The target was a gamma-butyrobetaine hydroxylase-like N-terminal domain-containing protein from Pseudomonadota.

Target sequence: MIKPTKIHLHKQSKTLEIGFSDNTSQLYQLPAELLRTHSPSAEVRGHGVGQEVLVYGKINVGINSIKPAGNYGLHIYFDDGHDSGIFTWTYLKELGATQDALWESYLEKLKAAGKNRDPHIAVVHFP

Starting minibinder sequence: MSKFERRLRELAKEADKFESLEEFMERIRAIIRKNREEEEVDEEDEEIYVLTSPKGNEYILWVMGGGYAELTKVPN

Here is the predicted structure of the unmutated complex.
Amino acid sequence: MIKPTKIHLHKQSKTLEIGFSDNTSQLYQLPAELLRTHSPSAEVRGHGVGQEVLVYGKINVGINSIKPAGNYGLHIYFDDGHDSGIFTWTYLKELGATQDALWESYLEKLKAAGKNRDPHIAVVHFP
Amino acid sequence: MSKFERRLRELAKEADKFESLEEFMERIRAIIRKNREEEEVDEEDEEIYVLTSPKGNEYILWVMGGGYAELTKVPN
Repeated sequence: MIKPTKIHLHKQSKTLEIGFSDNTSQLYQLPAELLRTHSPSAEVRGHGVGQEVLVYGKINVGINSIKPAGNYGLHIYFDDGHDSGIFTWTYLKELGATQDALWESYLEKLKAAGKNRDPHIAVVHFP
Repeated sequence: MSKFERRLRELAKEADKFESLEEFMERIRAIIRKNREEEEVDEEDEEIYVLTSPKGNEYILWVMGGGYAELTKVPN
């Protein structure tokens, strides 16, 4: 069973640092924006395969607090008010291990949908 | 590994010998205080450590912002 050894919420840099028991020398750095945009909550995942909601406009999101969820994951309380869903240890490790590929895919989805990470930017097309 | 984390894990090696969770937490509190005396710590940051004793007992230490900490023994 994969388990964390340490978790450190760096509030100033908006980063969750996490190490796991299977490689104690590996510390993952997970930005709050990555966690927010890939949250396992029903509002983000939808109700089935292919129903995921594209979350955008979150470049400045931070994390107010983290709380253990039993012994199997974390509740993460984002400063935009999103706090549903549980980030399991397995999911957090998956995010850490694949974050570059996930982030690249996310940026492609944003571009295809005409959405922006910055909530203060609006783009329009006009003749 | 930080000095703080190393001290916590060394203490956890003795965790089966403590008479209560409160006794273990008092020892942890001393380590937290020492770390704050020795290092610059962002007091708003939060940390979670999973500590394991030689007999396999697991504990979750949650260092909360604002000078609070919580120690929970994971049920068998």

Every structure and binding outcome described here was predicted by computation, and none was measured.

The first round made the swap Asp45Gln in a binder loop, and predicted affinity fell sharply. The aspartate had hydrogen-bonded to target His8 and the backbone of Lys11 while resting against His8 and Leu9. With glutamine, the binder could not be placed reliably on the target. Glutamine is longer and uncharged, so either property may have spoiled a closely spaced set of polar contacts. The starting sequence remained the working design.

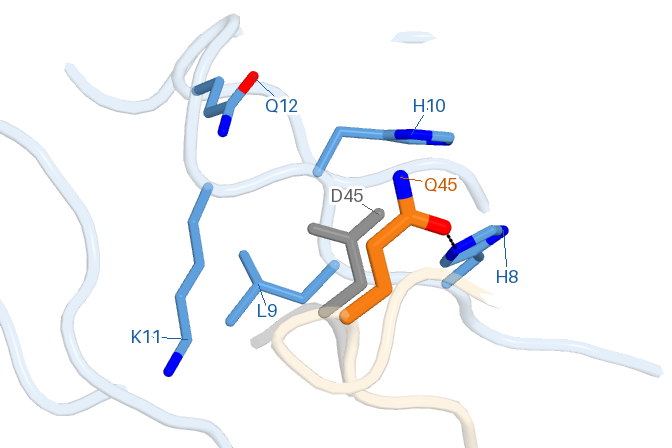
Asp45Gln beside target His8, Leu9, His10, Lys11 and Gln12, with the old side chain gray, the new one orange and target residues blue. The close-ups each come from a single predicted structure, whose polar contacts are dashed; the text goes by what most predictions agree on, which may be fewer bonds.

Tyr49Glu, in the binder's first strand, came next and was strongly disfavored by the calculation. The tyrosine had lain against target Lys6. Although glutamate could in principle pair with that lysine, no dependable complex emerged. An aromatic ring can cover the hydrocarbon stem of a lysine, and this may have mattered more than another charge, since binder Glu5 already formed a salt bridge with it.

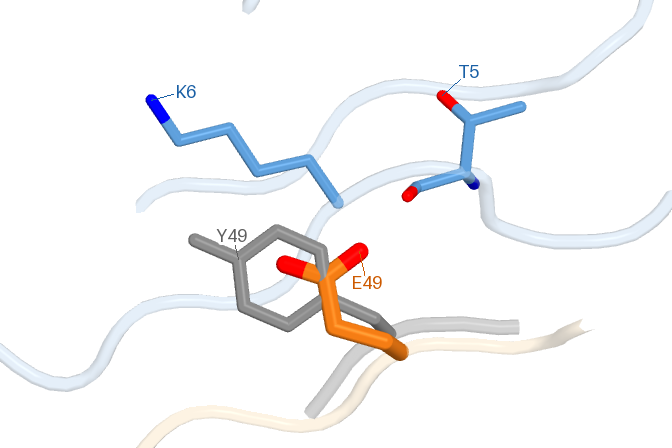
Tyr49Glu with target Thr5 and Lys6.

Round three tried Glu46Met in the same strand, and predicted binding was essentially unchanged. Glutamate had formed a salt bridge with target Lys11 and hydrogen bonds to Ser65 and the backbone of Ile66. Methionine gave these up, but kept the main-chain hydrogen bond to target Leu9 and settled against Leu9, Ser65 and Ile66, while several other contacts shifted. A long, flexible side chain could apparently trade polar bonds for nonpolar contact here. The swap was not kept.

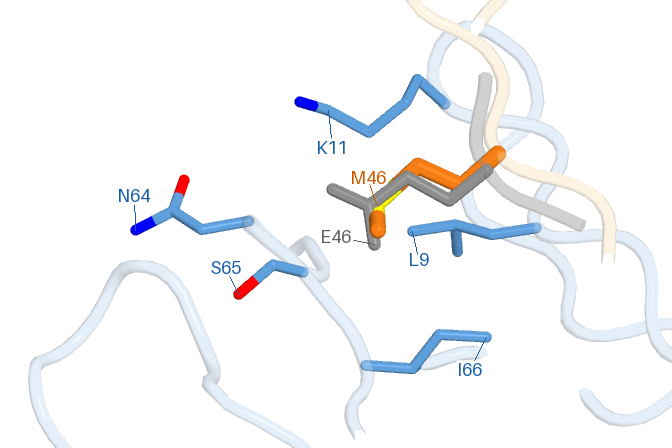
Glu46Met among target Leu9, Lys11, Asn64, Ser65 and Ile66.

With Ile48His, the fourth round ranked far lower. Isoleucine, in the middle of the first strand, had paired its backbone with target Ile7 and fitted its side chain against Ile7, Ile66 and Pro68. The histidine variant had no well-defined binding mode. A flat, polar ring was probably a poor match for this hydrophobic patch.

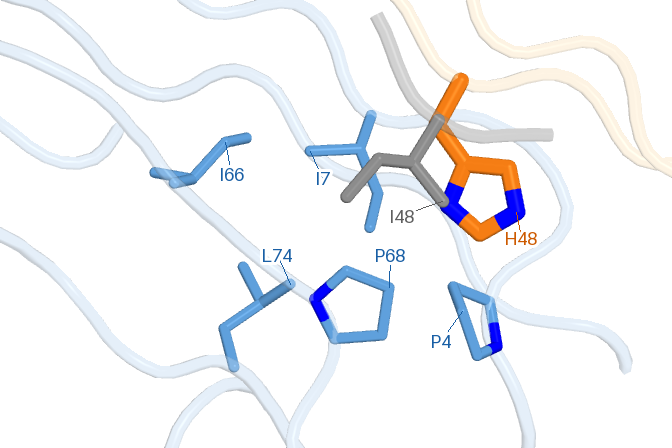
Ile48His near target Pro4, Ile7, Ile66, Pro68 and Leu74.

Glu46Tyr, in round five, was predicted to diminish binding. Glutamate had reached from target Lys11 across to Ser65 and Ile66, whereas tyrosine left the binder's position uncertain. Because uncharged methionine had been tolerated, the ring's bulk and stiffness were likelier causes than the missing charge.

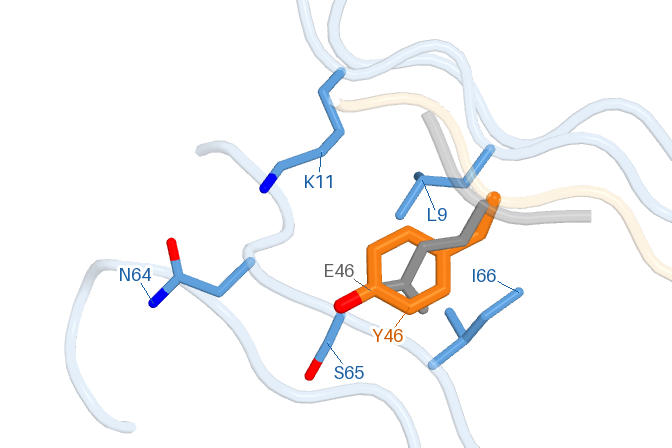
Glu46Tyr with target Leu9, Lys11, Ser65 and Ile66.

The sixth round introduced Glu46Val, and predicted binding was weaker. Valine preserved the main-chain bond to target Leu9 but none of glutamate's other contacts. Among the changes nearby, binder Glu44 lost its backbone hydrogen bond to target Lys11, and binder Ile48 lost touch with target Pro68. Valine generally suits strands, but its short, branched side chain seemed unable to reach across this site.

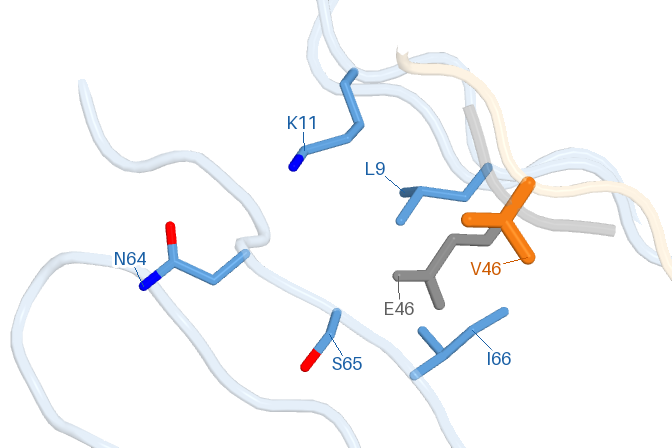
Glu46Val beside target Leu9, Lys11, Ser65 and Ile66.

Predicted affinity also fell with Ile48Phe in round seven. Phenylalanine maintained the backbone pairing with target Ile7, but lay against Pro4 and Ile7, leaving behind Ile66 and Pro68. Binder Glu46 lost its hydrogen bond to target Ser65, and new contacts between binder Asp42 and target Gln12 did not compensate. Hydrophobic character alone appeared insufficient without a suitable size and shape.

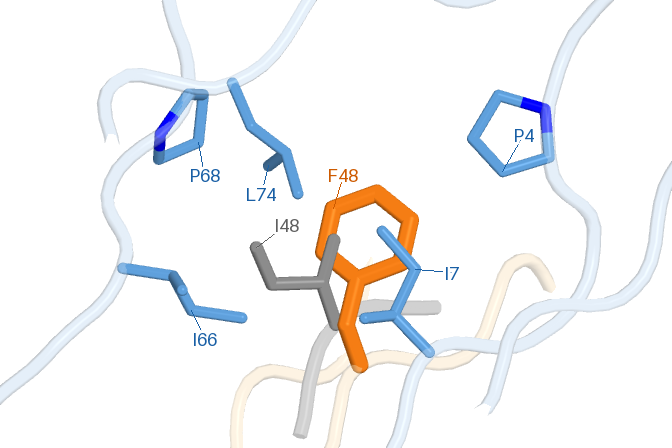
Ile48Phe among target Pro4, Ile7, Ile66, Pro68 and Leu74.

Round eight, Glu46Ser, ranked lower than the working design. Serine held the main-chain bond to target Leu9 and touched Ile66, but the salt bridge to Lys11 and the hydrogen bonds to Ser65 and Ile66 disappeared. So did the salt bridge between binder Glu5 and target Lys6. A small hydroxyl group presumably lacked the reach to stand in for glutamate.

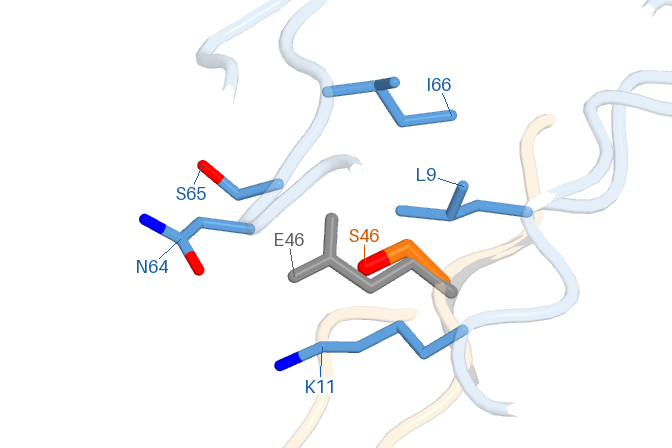
Glu46Ser near target Leu9, Lys11, Ser65 and Ile66.

The calculation disfavored Glu46Phe in the ninth round. No trustworthy arrangement replaced the one in which glutamate had engaged target Lys11, Ser65 and Ile66. The resemblance to the tyrosine result suggested that the difficulty lay in the aromatic ring, with or without a hydroxyl.

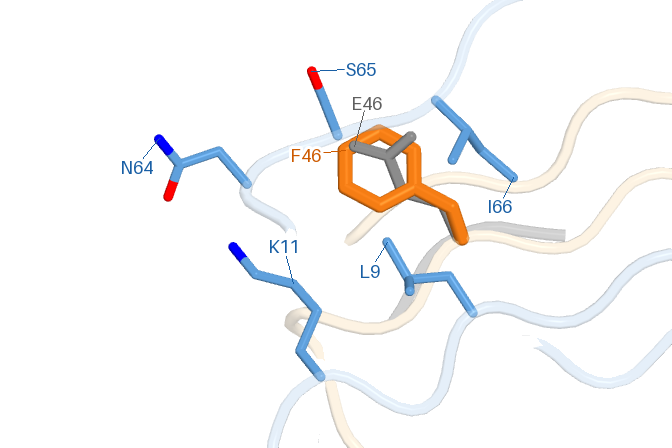
Glu46Phe alongside target Leu9, Lys11, Ser65 and Ile66.

Round ten returned to the binder loop with Asp45Thr, which weakened predicted binding. The modelled complex was too uncertain to show what became of aspartate's hydrogen bonds to target His8 and the Lys11 backbone. Threonine is compact and polar, but it is neutral and branches next to the main chain, so it probably could not reproduce a carboxylate's interactions.

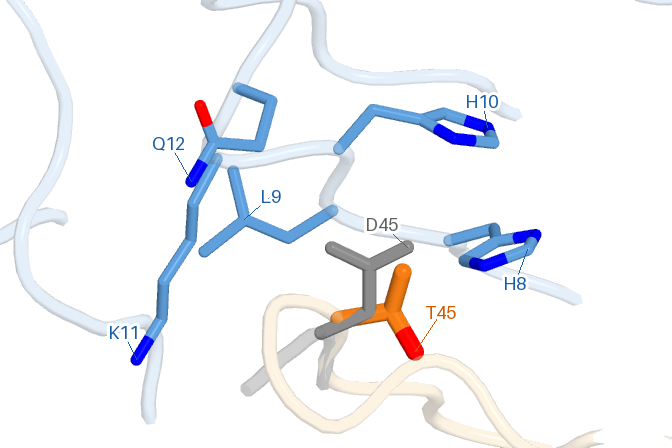
Asp45Thr with the target segment from His8 to Gln12.

Glu46Trp followed in round eleven and ranked lower. As with the other aromatic residues here, the binder found no convincing placement. The broad indole was likely too cumbersome for the space by target Leu9, Ser65 and Ile66 that the slender glutamate and methionine had occupied.

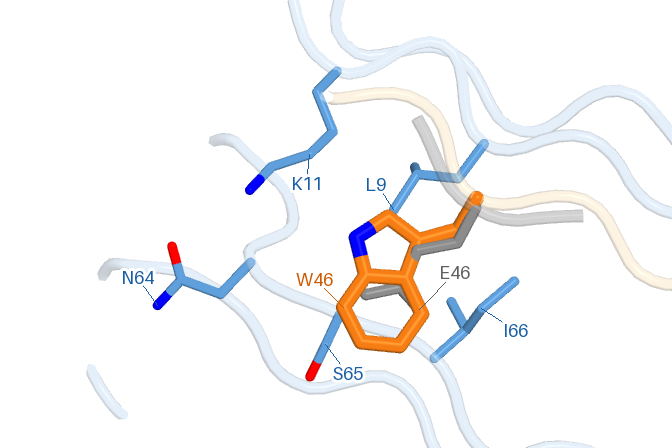
Glu46Trp beside target Leu9, Lys11, Ser65 and Ile66.

In round twelve, Glu46Ala lowered predicted affinity. A methyl group could not supply glutamate's salt bridge to target Lys11 or its side-chain hydrogen bonds, and the binding mode was left unresolved. Together with valine and serine, alanine suggested that avoiding bulk was not enough, and that the position also needed length.

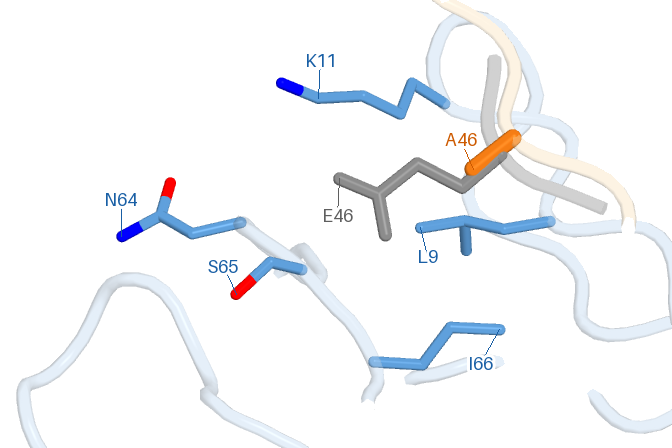
Glu46Ala with target Leu9, Lys11, Ser65 and Ile66.

The thirteenth round made Val50Leu, farther along the first strand, with no appreciable effect on predicted binding. Both residues paired their backbone with target Thr5. Valine had leaned on target Pro4, whereas leucine met Lys3, and binder Glu58 ceased to rest against that lysine. This looked like an even exchange of contacts, and the working design kept valine.

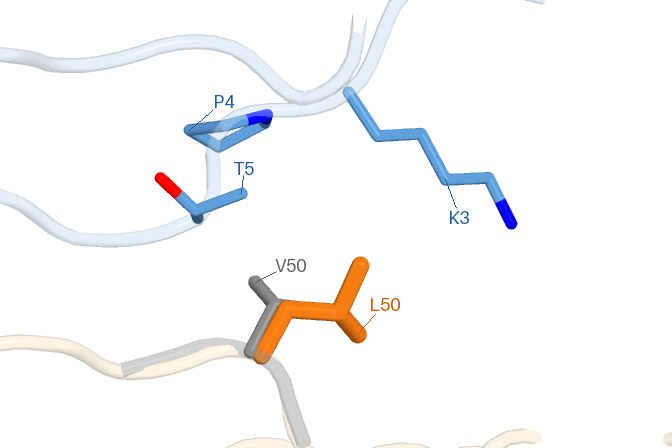
Val50Leu near target Lys3, Pro4 and Thr5.

Asp45Asn, in round fourteen, made predicted binding much weaker. Asparagine nearly matches aspartate in shape, yet the contacts with target His8, Leu9 and Lys11 gave way to an unreliable model. The amide removes the negative charge and replaces an accepting oxygen with a hydrogen-bond donor. Read alongside glutamine and threonine, the result pointed to a need for the carboxylate itself.

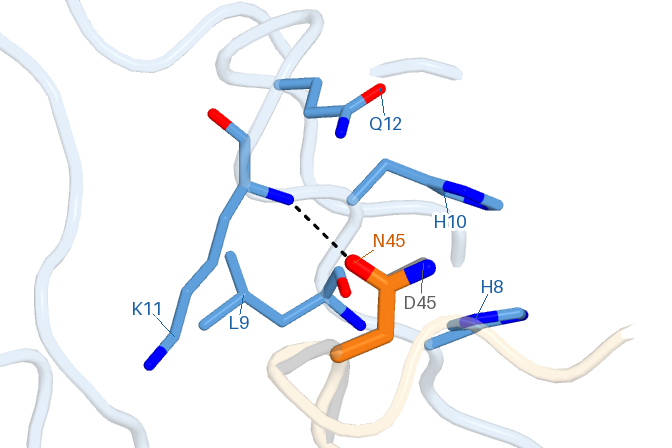
Asp45Asn beside target His8, Leu9, His10, Lys11 and Gln12.

Round fifteen made Met25Leu in the binder's second helix, and predicted affinity rose sharply. Neither residue had any persistent contact with the target. The only interface change was the loss of the salt bridge between binder Glu46 and target Lys11, so the contacts did not explain the gain. Leucine favors helices and is less flexible than methionine, and it may have steadied the binder's own fold. This variant became the working design.

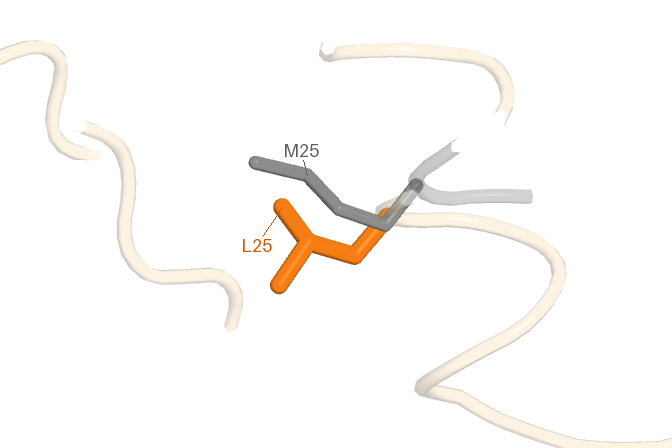
Met25Leu in the binder, with no target residue close enough to be drawn.

On that background, Trp62Glu in round sixteen was predicted to boost binding greatly. The tryptophan, in the binder's second strand, had hydrogen-bonded to the backbone of target Ile66 and covered Ile66, Lys67 and Pro68. Glutamate stayed against Pro68 and formed a salt bridge with Lys67, suggesting that a complementary charge suited this spot better than a large ring.

Elsewhere, binder Glu46 regained its salt bridge to target Lys11 and closed against Leu9, and binder Asp45 met target His10, although binder Ile60 lost contact with target Asn71. These adjustments may also have contributed. The working design now carried Met25Leu+Trp62Glu.

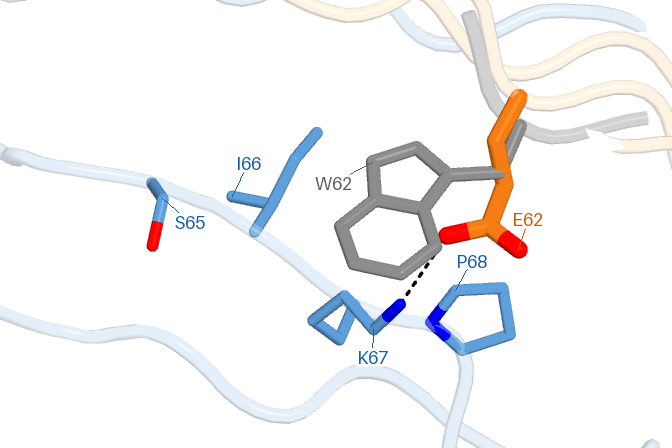
Trp62Glu with target Ser65, Ile66, Lys67 and Pro68.

Round seventeen repeated Ile48Phe on the new working design, and it ranked far lower. The backbone bond to target Ile7 survived, but this time the ring lay on Ile66 and Pro68 and gave up side-chain contact with Ile7. Binder Glu62 parted from target Pro68, and a salt bridge between binder Glu70 and target Lys67 was lost. In neither background did phenylalanine cover the whole patch as isoleucine had, and its bulk seemed to unsettle neighboring contacts.

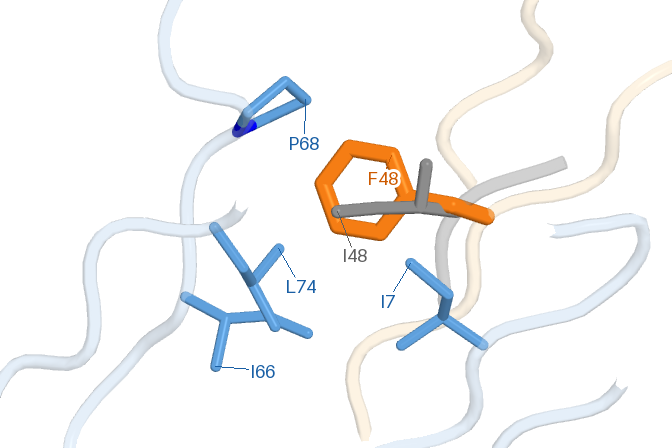
Ile48Phe beside target Ile7, Ile66, Pro68 and Leu74.

Ile48Leu, in round eighteen, left predicted affinity about level. Leucine kept the backbone pairing with target Ile7 and nestled against Ile7 and Pro68, though it no longer touched Ile66. An aliphatic side chain of the same size was apparently an adequate substitute, but it offered no clear advantage, and isoleucine stayed.

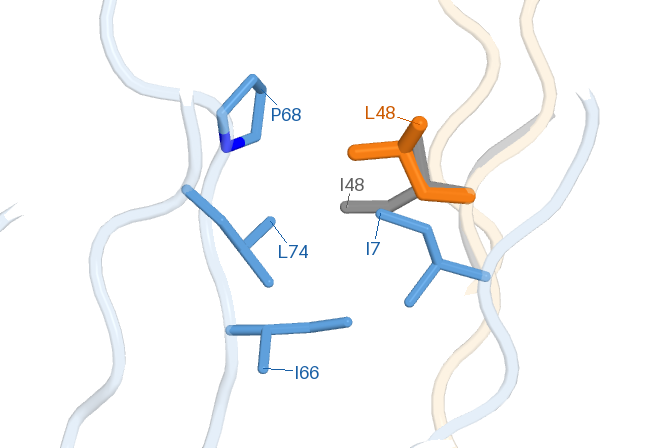
Ile48Leu among target Ile7, Ile66, Pro68 and Leu74.

The best design overall was Met25Leu+Trp62Glu, which ranked far higher than the starting binder and had a confidently predicted interface.

Final sequence: MSKFERRLRELAKEADKFESLEEFLERIRAIIRKNREEEEVDEEDEEIYVLTSPKGNEYILEVMGGGYAELTKVPN

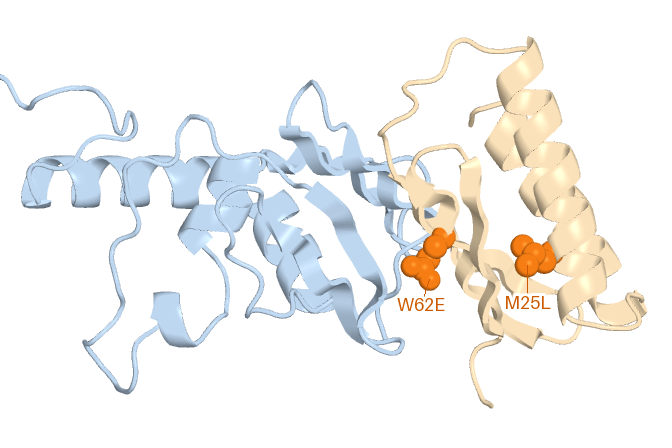
The whole final complex, with the target pale blue, the binder pale orange and the side chains changed by Met25Leu+Trp62Glu as orange spheres.

The predictions favored a binder whose first strand paired with the target's backbone, joining binder positions 46, 48 and 50 to target Leu9, Ile7 and Thr5, respectively. Position 46 did best with a long, unbranched side chain, either glutamate or methionine. Position 48 called for a medium-sized aliphatic residue, isoleucine or leucine, against target Ile7 and Pro68, and position 50 accepted valine or leucine. In the preceding loop, binder Asp45 outranked every replacement tried at the site formed by target His8 and the Lys11 backbone. Binder Tyr49 was preferred against target Lys6, though glutamate was the only alternative tested.

Around that strand, the favored design met target lysines with acidic residues: binder Glu5 with Lys6, Glu58 with Lys3, Glu46 with Lys11, and Glu62 and Glu70 with Lys67. Of these, only Glu62 was introduced by a swap, and it brought a large predicted gain. Leucine at binder position 25 was also strongly favored, despite lying away from the interface. What the calculations advised against in the binder was a neutral substitute at 45, a short or aromatic side chain at 46, a ring at 48, and glutamate in place of the tyrosine at 49.